Designing a nanobody against the ribonuclease VapC

How can a binder cover a greasy patch that is ringed by charges of both signs? This site on VapC, a ribonuclease from Alphaproteobacteria, posed that problem. Its mostly helical surface placed valine, isoleucine, leucine and phenylalanine next to arginines and acidic residues, which are costly to strip of water unless they find a partner.

The target sequence was: MTAVLDASAALAVIFGEPGEARVRRAMNAGAAMSTVNLAEVVARLARIGRSRDEIARVRESLMAGLAFIDVDESVAVEAGLAIVVTRDHGLSLGDRICLMLAKARGVPVLTADGGMAAVADGLGVTVELIR

The starting nanobody was: QVQLQESGGGLVQAGGSLRLSCAASERSFFLYSVGWFRQAPGREREFLAQITGILGRTYYAESVKDRTTISRDNAKNTVYLEMNNLNADDTGIYFCAAILFAYRLYEEEVQYWGQGTQVTVSS

All structures and binding effects described here were predicted, and nothing was measured. Residues are numbered sequentially along each chain, without an antibody numbering scheme.

All three binding loops met the target at the start. In CDR1, Arg27 formed a salt bridge with target Asp53 and lay against target Arg57, making a backbone hydrogen bond despite their like charges, while Phe30 and Leu31 met target Val58. In CDR2, Ile54 and Leu55 rested on target Phe15. In CDR3, Leu100 touched target Ser61, Phe101 sat on the nonpolar patch, Tyr103 leaned on target Glu20, and Glu109 paired with target Arg24.

The first variant combined F30L, L55F and A102V, one mutation in each loop, and ranked worse than the start. Phe30 had packed against target Glu54, Arg57 and Val58, Leu55 had covered target Phe15, and Ala102 had grazed target Gly16. The variant could not be placed reliably on the target. All the replacements were nonpolar, so shape may have been the difficulty, though no single mutation could be blamed.

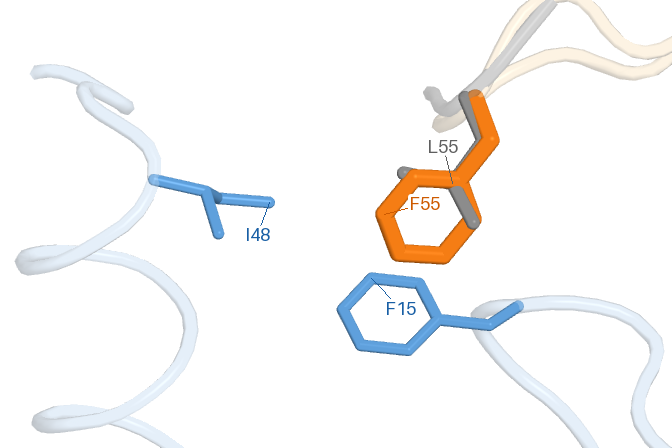
L55F is overlaid on the earlier pose near target Phe15 and Ile48, with the old side chain gray, the new one orange and target residues blue. Here and below, any dashes link polar atoms that lie close in one sampled model; the discussion ignores those that don't recur across predictions.

S33A, L55I and I99K together gave a predicted loss. Ser33 in CDR1 had no stable contact, and Ile99 in CDR3 only brushed target Arg24. The new binding geometry was uncertain. A lysine near that arginine might have been repelled, or the earlier branching of isoleucine might have fitted target Phe15 less well than Leu55 did.

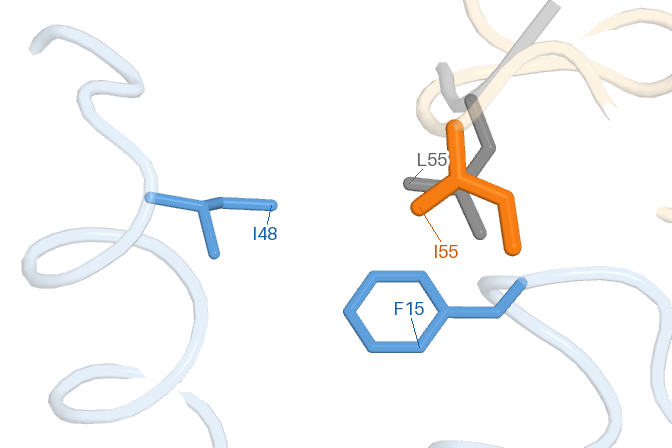
L55I is shown beside target Phe15 and Ile48.

Pairing R57H in CDR2 with F101I also ranked worse. The binder's Arg57 had only skimmed target Phe15, Gly16 and Glu17, whereas Phe101 had packed against target Val13, Ile14, Ser61 and Leu62. No dependable pose emerged. Losing the broad ring seemed the likelier cause, but this pair could not separate the two effects.

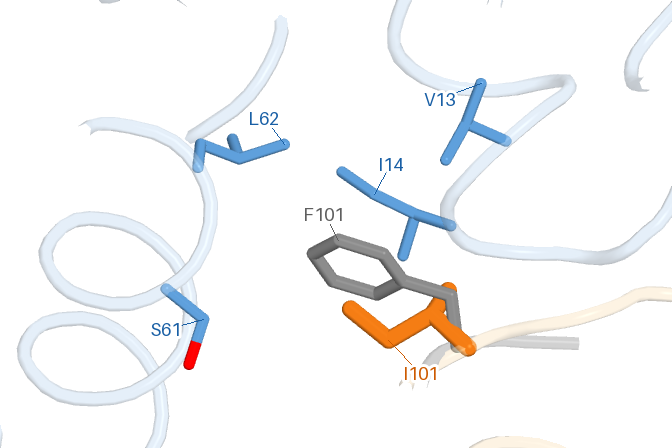
F101I is overlaid on the earlier pose among target Val13, Ile14, Ser61 and Leu62.

The CDR2 mutations I54G and R57L brought a predicted loss. Ile54 had touched target Phe15 and made a backbone hydrogen bond to target Arg50, while binder Arg57 was peripheral. Glycine removes the side chain and loosens the backbone, either of which could have contributed to the lack of a reliable pose.

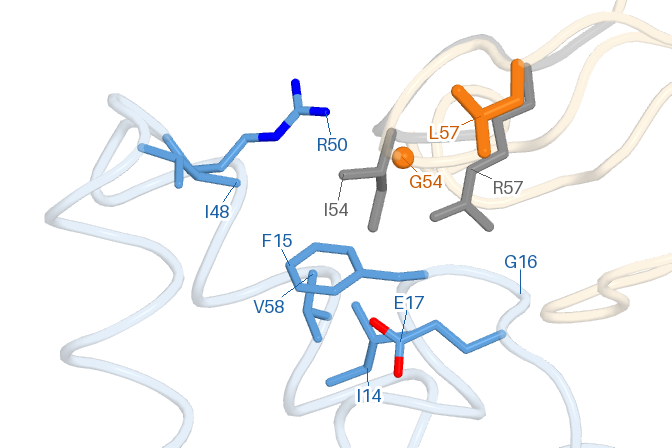
I54G and R57L are shown with target residues including Phe15, Glu17 and Arg50.

With S28G in CDR1 and F101A, the nanobody ranked worse, leaving the start as the best design so far. Ser28 had scarcely reached target Arg57, and the new contacts could not be assigned. Alanine's methyl group probably left bare much of the patch that Phe101 had covered.

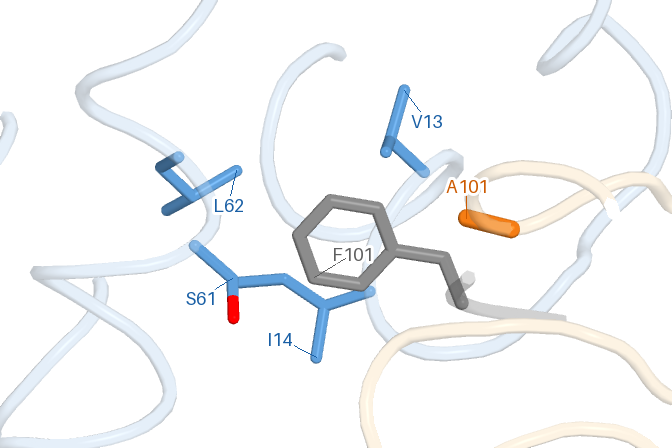
F101A is shown with target Val13, Ile14, Ser61 and Leu62.

With G56K in CDR2 and Y103R in CDR3, the nanobody ranked better, and both mutations were carried forward. Position 56 had no lasting contact before or after. Where Tyr103 had packed only on target Glu20, Arg103 extended along target Gly16, Glu17, Pro18 and Glu20, with a backbone hydrogen bond to Glu20. A long, positive side chain plausibly suited this acidic edge, although Lys56 added positive charge too and may have shared the credit. Elsewhere, Phe30 lost its contact with target Val58.

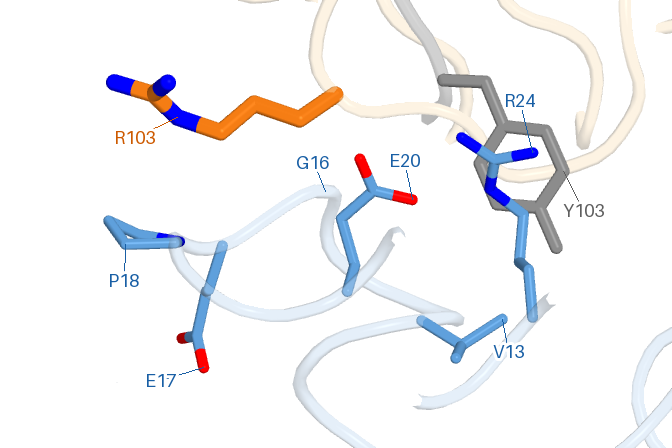
Y103R is shown with target residues including Gly16, Glu17, Pro18 and Glu20.

S28R, made on this new background, produced a predicted loss. Ser28 had been at the fringe of target Arg57 and Ser61, and Arg28 packed against the former and hydrogen bonded to the latter. Added contacts were therefore not enough. Another positive charge beside target Arg57, already close to binder Arg27, may have cost more than they returned.

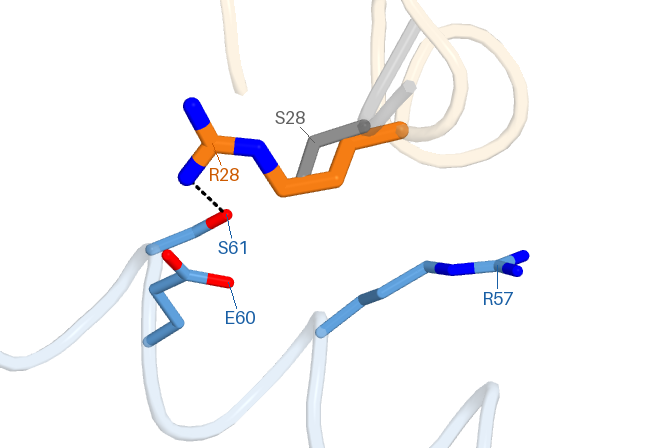
S28R is shown near target Arg57, Glu60 and Ser61.

The single mutation I54T ranked far worse than the best design so far. Ile54 had rested on target Phe15, and the threonine variant had no trustworthy pose. Threonine branches as isoleucine does but is shorter and carries a hydroxyl, which suggested that this position needed nonpolar bulk against the target's ring.

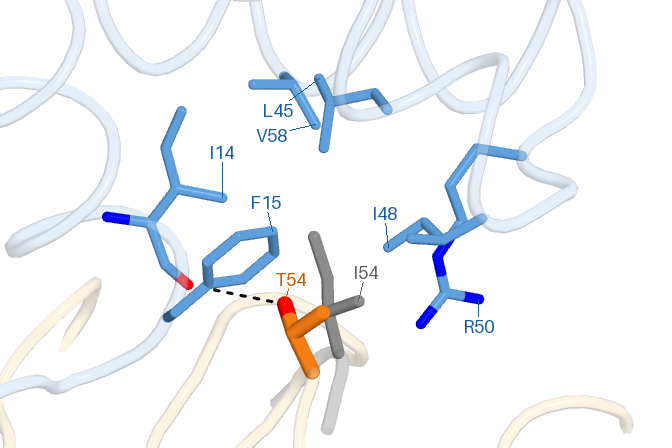
I54T is shown with target residues including Phe15, Leu45 and Ile48.

A variant carrying S28N, Y32F and R57N gave a predicted gain and became the best design so far. Asn28 hydrogen bonded to target Ser61, as Arg28 had, but without bringing a charge toward target Arg57. Binder positions 32 in CDR1 and 57 in CDR2 made no persistent contact on either side of the change. The neutral hydrogen bond was the most visible explanation, but it was never tested alone.

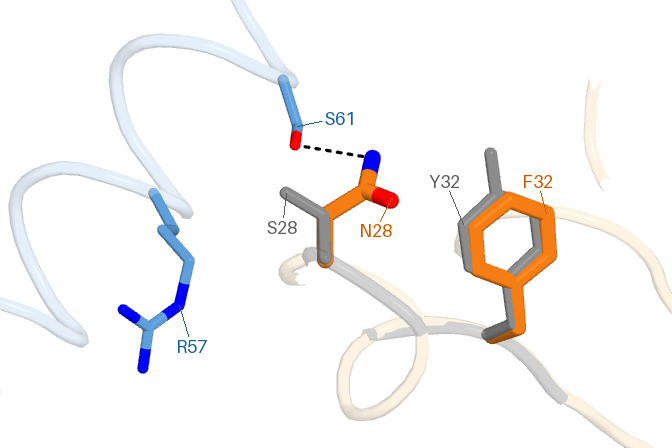
S28N and Y32F are shown with target Arg57 and Ser61.

F30D with I54W ranked worse. Phe30 had lain against target Glu54 and Arg57, and Asp30 made a salt bridge to the arginine at the price of approaching the like-charged glutamate. Trp54 packed on target Arg50, Glu54 and Val58, giving up the contact that Ile54 had with target Phe15. Either the repulsion or the relocated packing could have outweighed the new bridge.

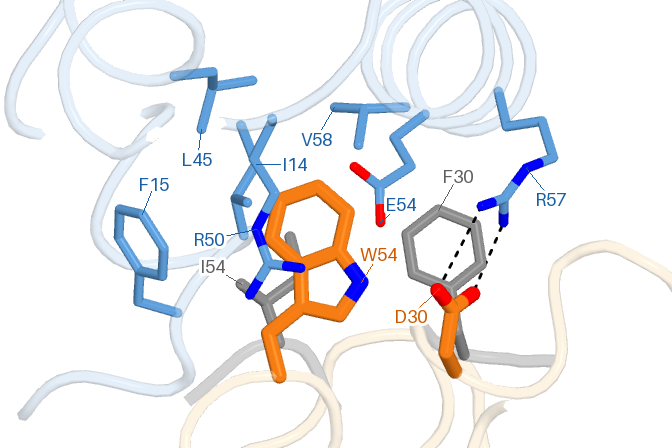
I54W and F30D are shown with target residues including Phe15, Arg50, Glu54 and Arg57.

A large predicted loss followed L31H and A102I. Leu31 had packed against target Val58, and Ala102 had lightly touched target Glu20 and Arg24. Without a reliable pose, the cause remained open: histidine may have been too polar for the valine, or isoleucine too bulky for the space beside Phe101 of the binder.

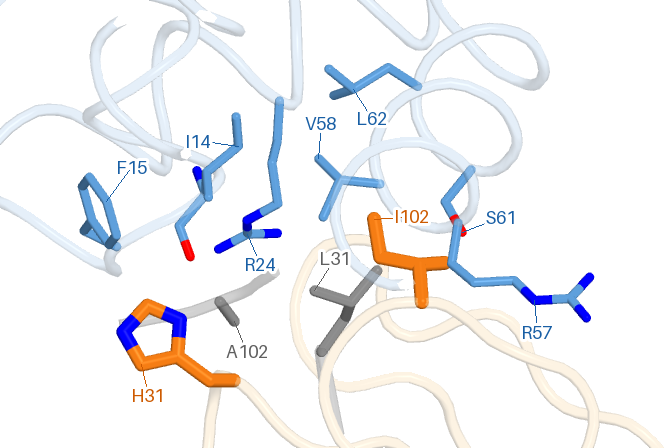
L31H and A102I are shown with target residues including Ile14, Arg24 and Val58.

F101I on its own ranked far worse. This isolated a mutation previously paired with R57H. Phe101 had spanned target Val13, Ile14, Ser61 and Leu62, and its replacement left the complex poorly defined. Isoleucine is also strongly hydrophobic, so the patch apparently called for the reach and flat face of the ring.

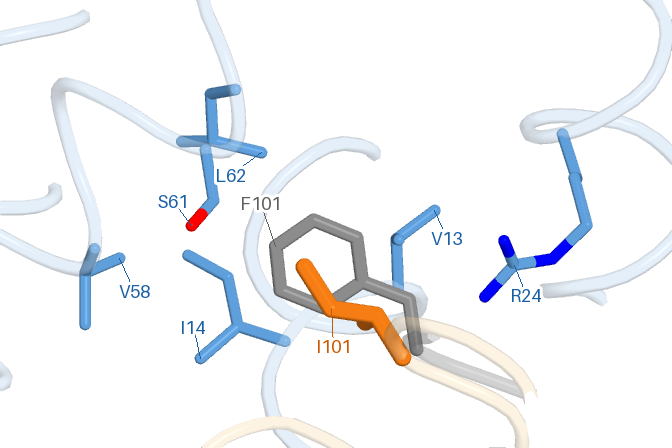
F101I is shown with target residues including Val13, Ile14, Ser61 and Leu62.

S33L on its own ranked better and was kept. Neither serine nor leucine at this CDR1 position held a contact with the target, so direct packing did not explain the result. Phe101, however, gained a backbone hydrogen bond to target Arg24. Leucine may have improved packing within the nanobody and so adjusted how CDR3 was presented.

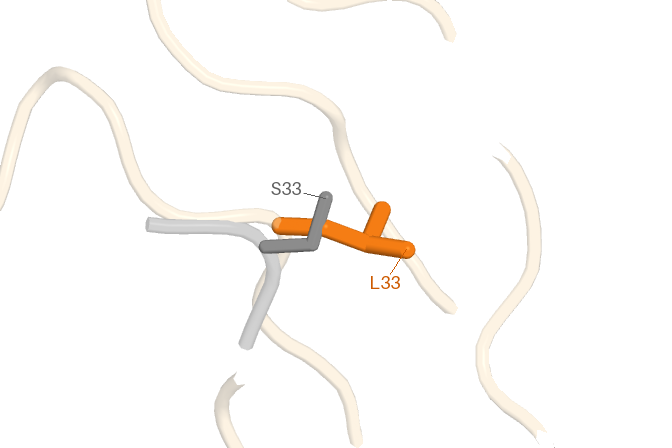
S33L is shown with no target residue close enough to be drawn.

L31K led to a large predicted loss. Leu31 had covered target Val58, and the lysine variant could not be positioned with confidence. Burying a charge against a nonpolar surface is expensive, and target Arg57 lay nearby. A need for a nonpolar side chain here would also fit the earlier variant containing histidine.

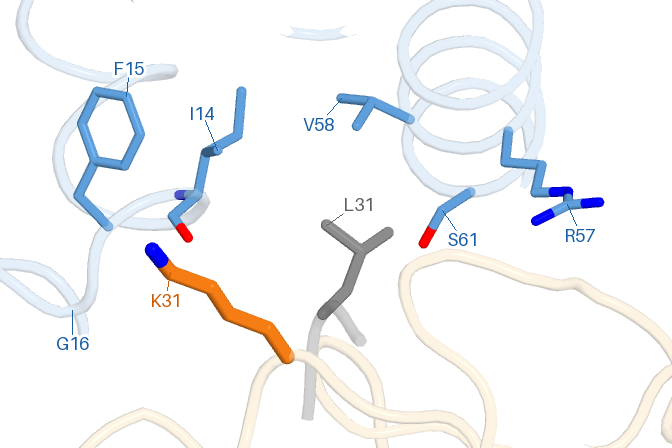
L31K is shown with target residues including Ile14, Arg57 and Val58.

The F30W variant ranked far worse. In the best design so far, Phe30 touched target Glu54, Arg57 and, once again, Val58. Trp30 retained target Glu54 and Val58 but exchanged Arg57 for Arg50. The larger ring may have fitted this helix poorly, although so modest a shift in contacts did not account for the size of the loss.

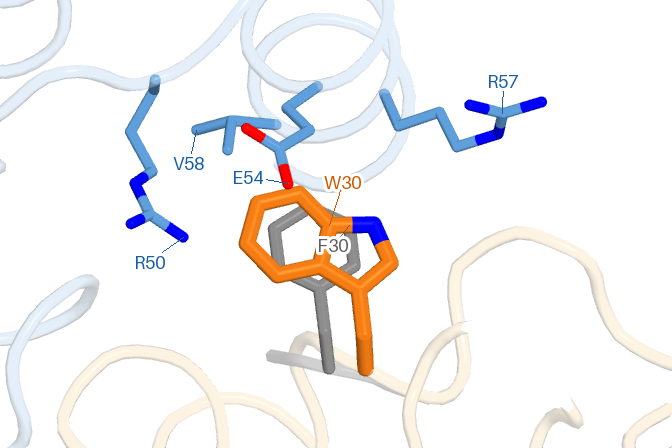
F30W is shown with target Arg50, Glu54, Arg57 and Val58.

Combining R27S, L55N and A102M gave a large predicted loss. Serine could not reproduce the salt bridge from Arg27 to target Asp53, and asparagine put a polar group where Leu55 had met target Phe15. Methionine needed more room than Ala102, which had just reached target Val13, Gly16, Glu20 and Arg24. The resulting pose was uncertain, and any of the three might have been responsible.

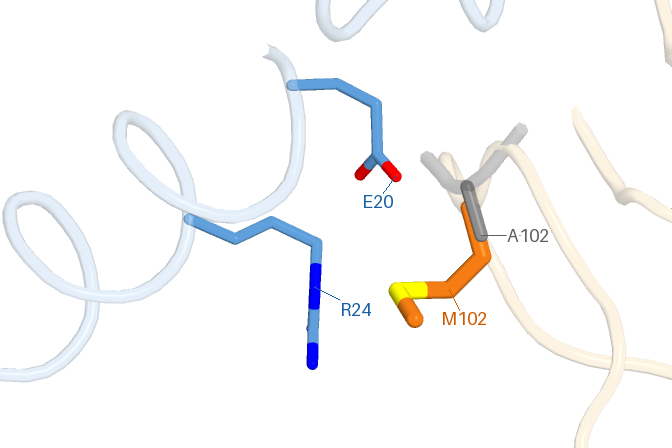
A102M is shown near target Glu20 and Arg24.

F101I, now made in the design containing Leu33, again ranked far worse. By this stage Phe101 had added packing and a backbone hydrogen bond with target Arg24 to its original contacts. The isoleucine variant once more lacked a convincing pose, suggesting that Leu33 had not made the ring dispensable.

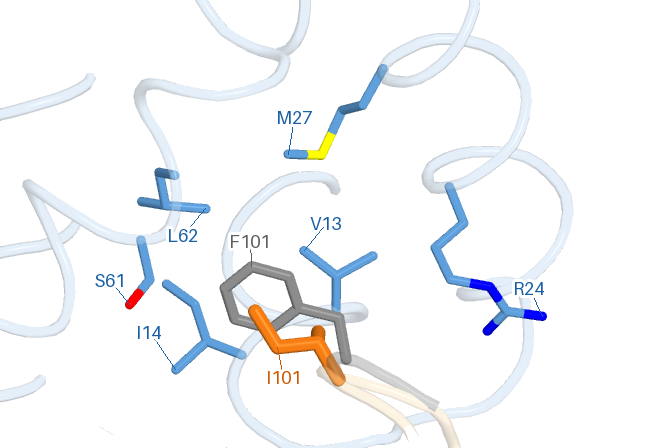
F101I is overlaid on the earlier pose with target residues including Val13, Ile14, Arg24 and Leu62.

The best design overall was the one obtained with S33L, carrying S28N, Y32F, S33L, G56K, R57N and Y103R. It ranked far better than the start, and its interface was predicted with confidence.

Its sequence was: QVQLQESGGGLVQAGGSLRLSCAASERNFFLFLVGWFRQAPGREREFLAQITGILKNTYYAESVKDRTTISRDNAKNTVYLEMNNLNADDTGIYFCAAILFARRLYEEEVQYWGQGTQVTVSS

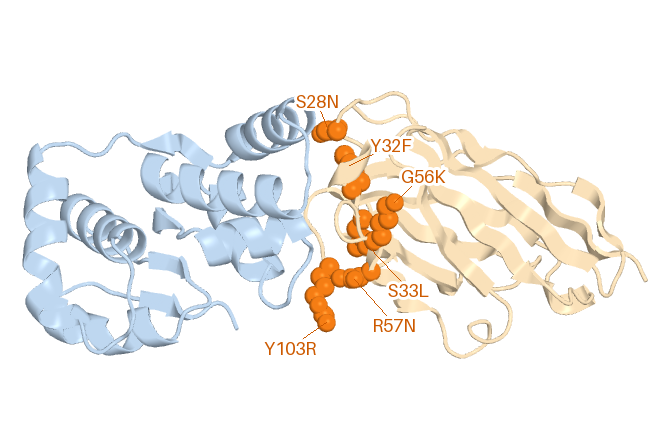
The whole final complex is shown with the target pale blue, the binder pale orange and the side chains that differ from the start as orange spheres.

Taken together, the predictions favored a binder that kept a closely fitted nonpolar center. That meant phenylalanine at 101 over target Val13, Ile14, Ser61 and Leu62, isoleucine at 54 against target Phe15, leucine at 31 against target Val58, and phenylalanine at 30 along target Glu54, Arg57 and Val58. Leu55 and a small residue at 102 also seemed worth keeping, though they were changed only in combinations.

Around that center, the favored design matched the target's polar rim. It had arginine at 103 along the acidic stretch around target Glu17 and Glu20, a neutral hydrogen bonding residue at 28 for target Ser61, and salt bridges from Arg27 to target Asp53 and from Glu109 to target Arg24. Leucine was preferred to serine at 33, apparently for an indirect reason. The predictions argued against polar or charged side chains at 31 and 54, a smaller side chain at 101, a larger ring at 30, and extra positive charge beside target Arg57.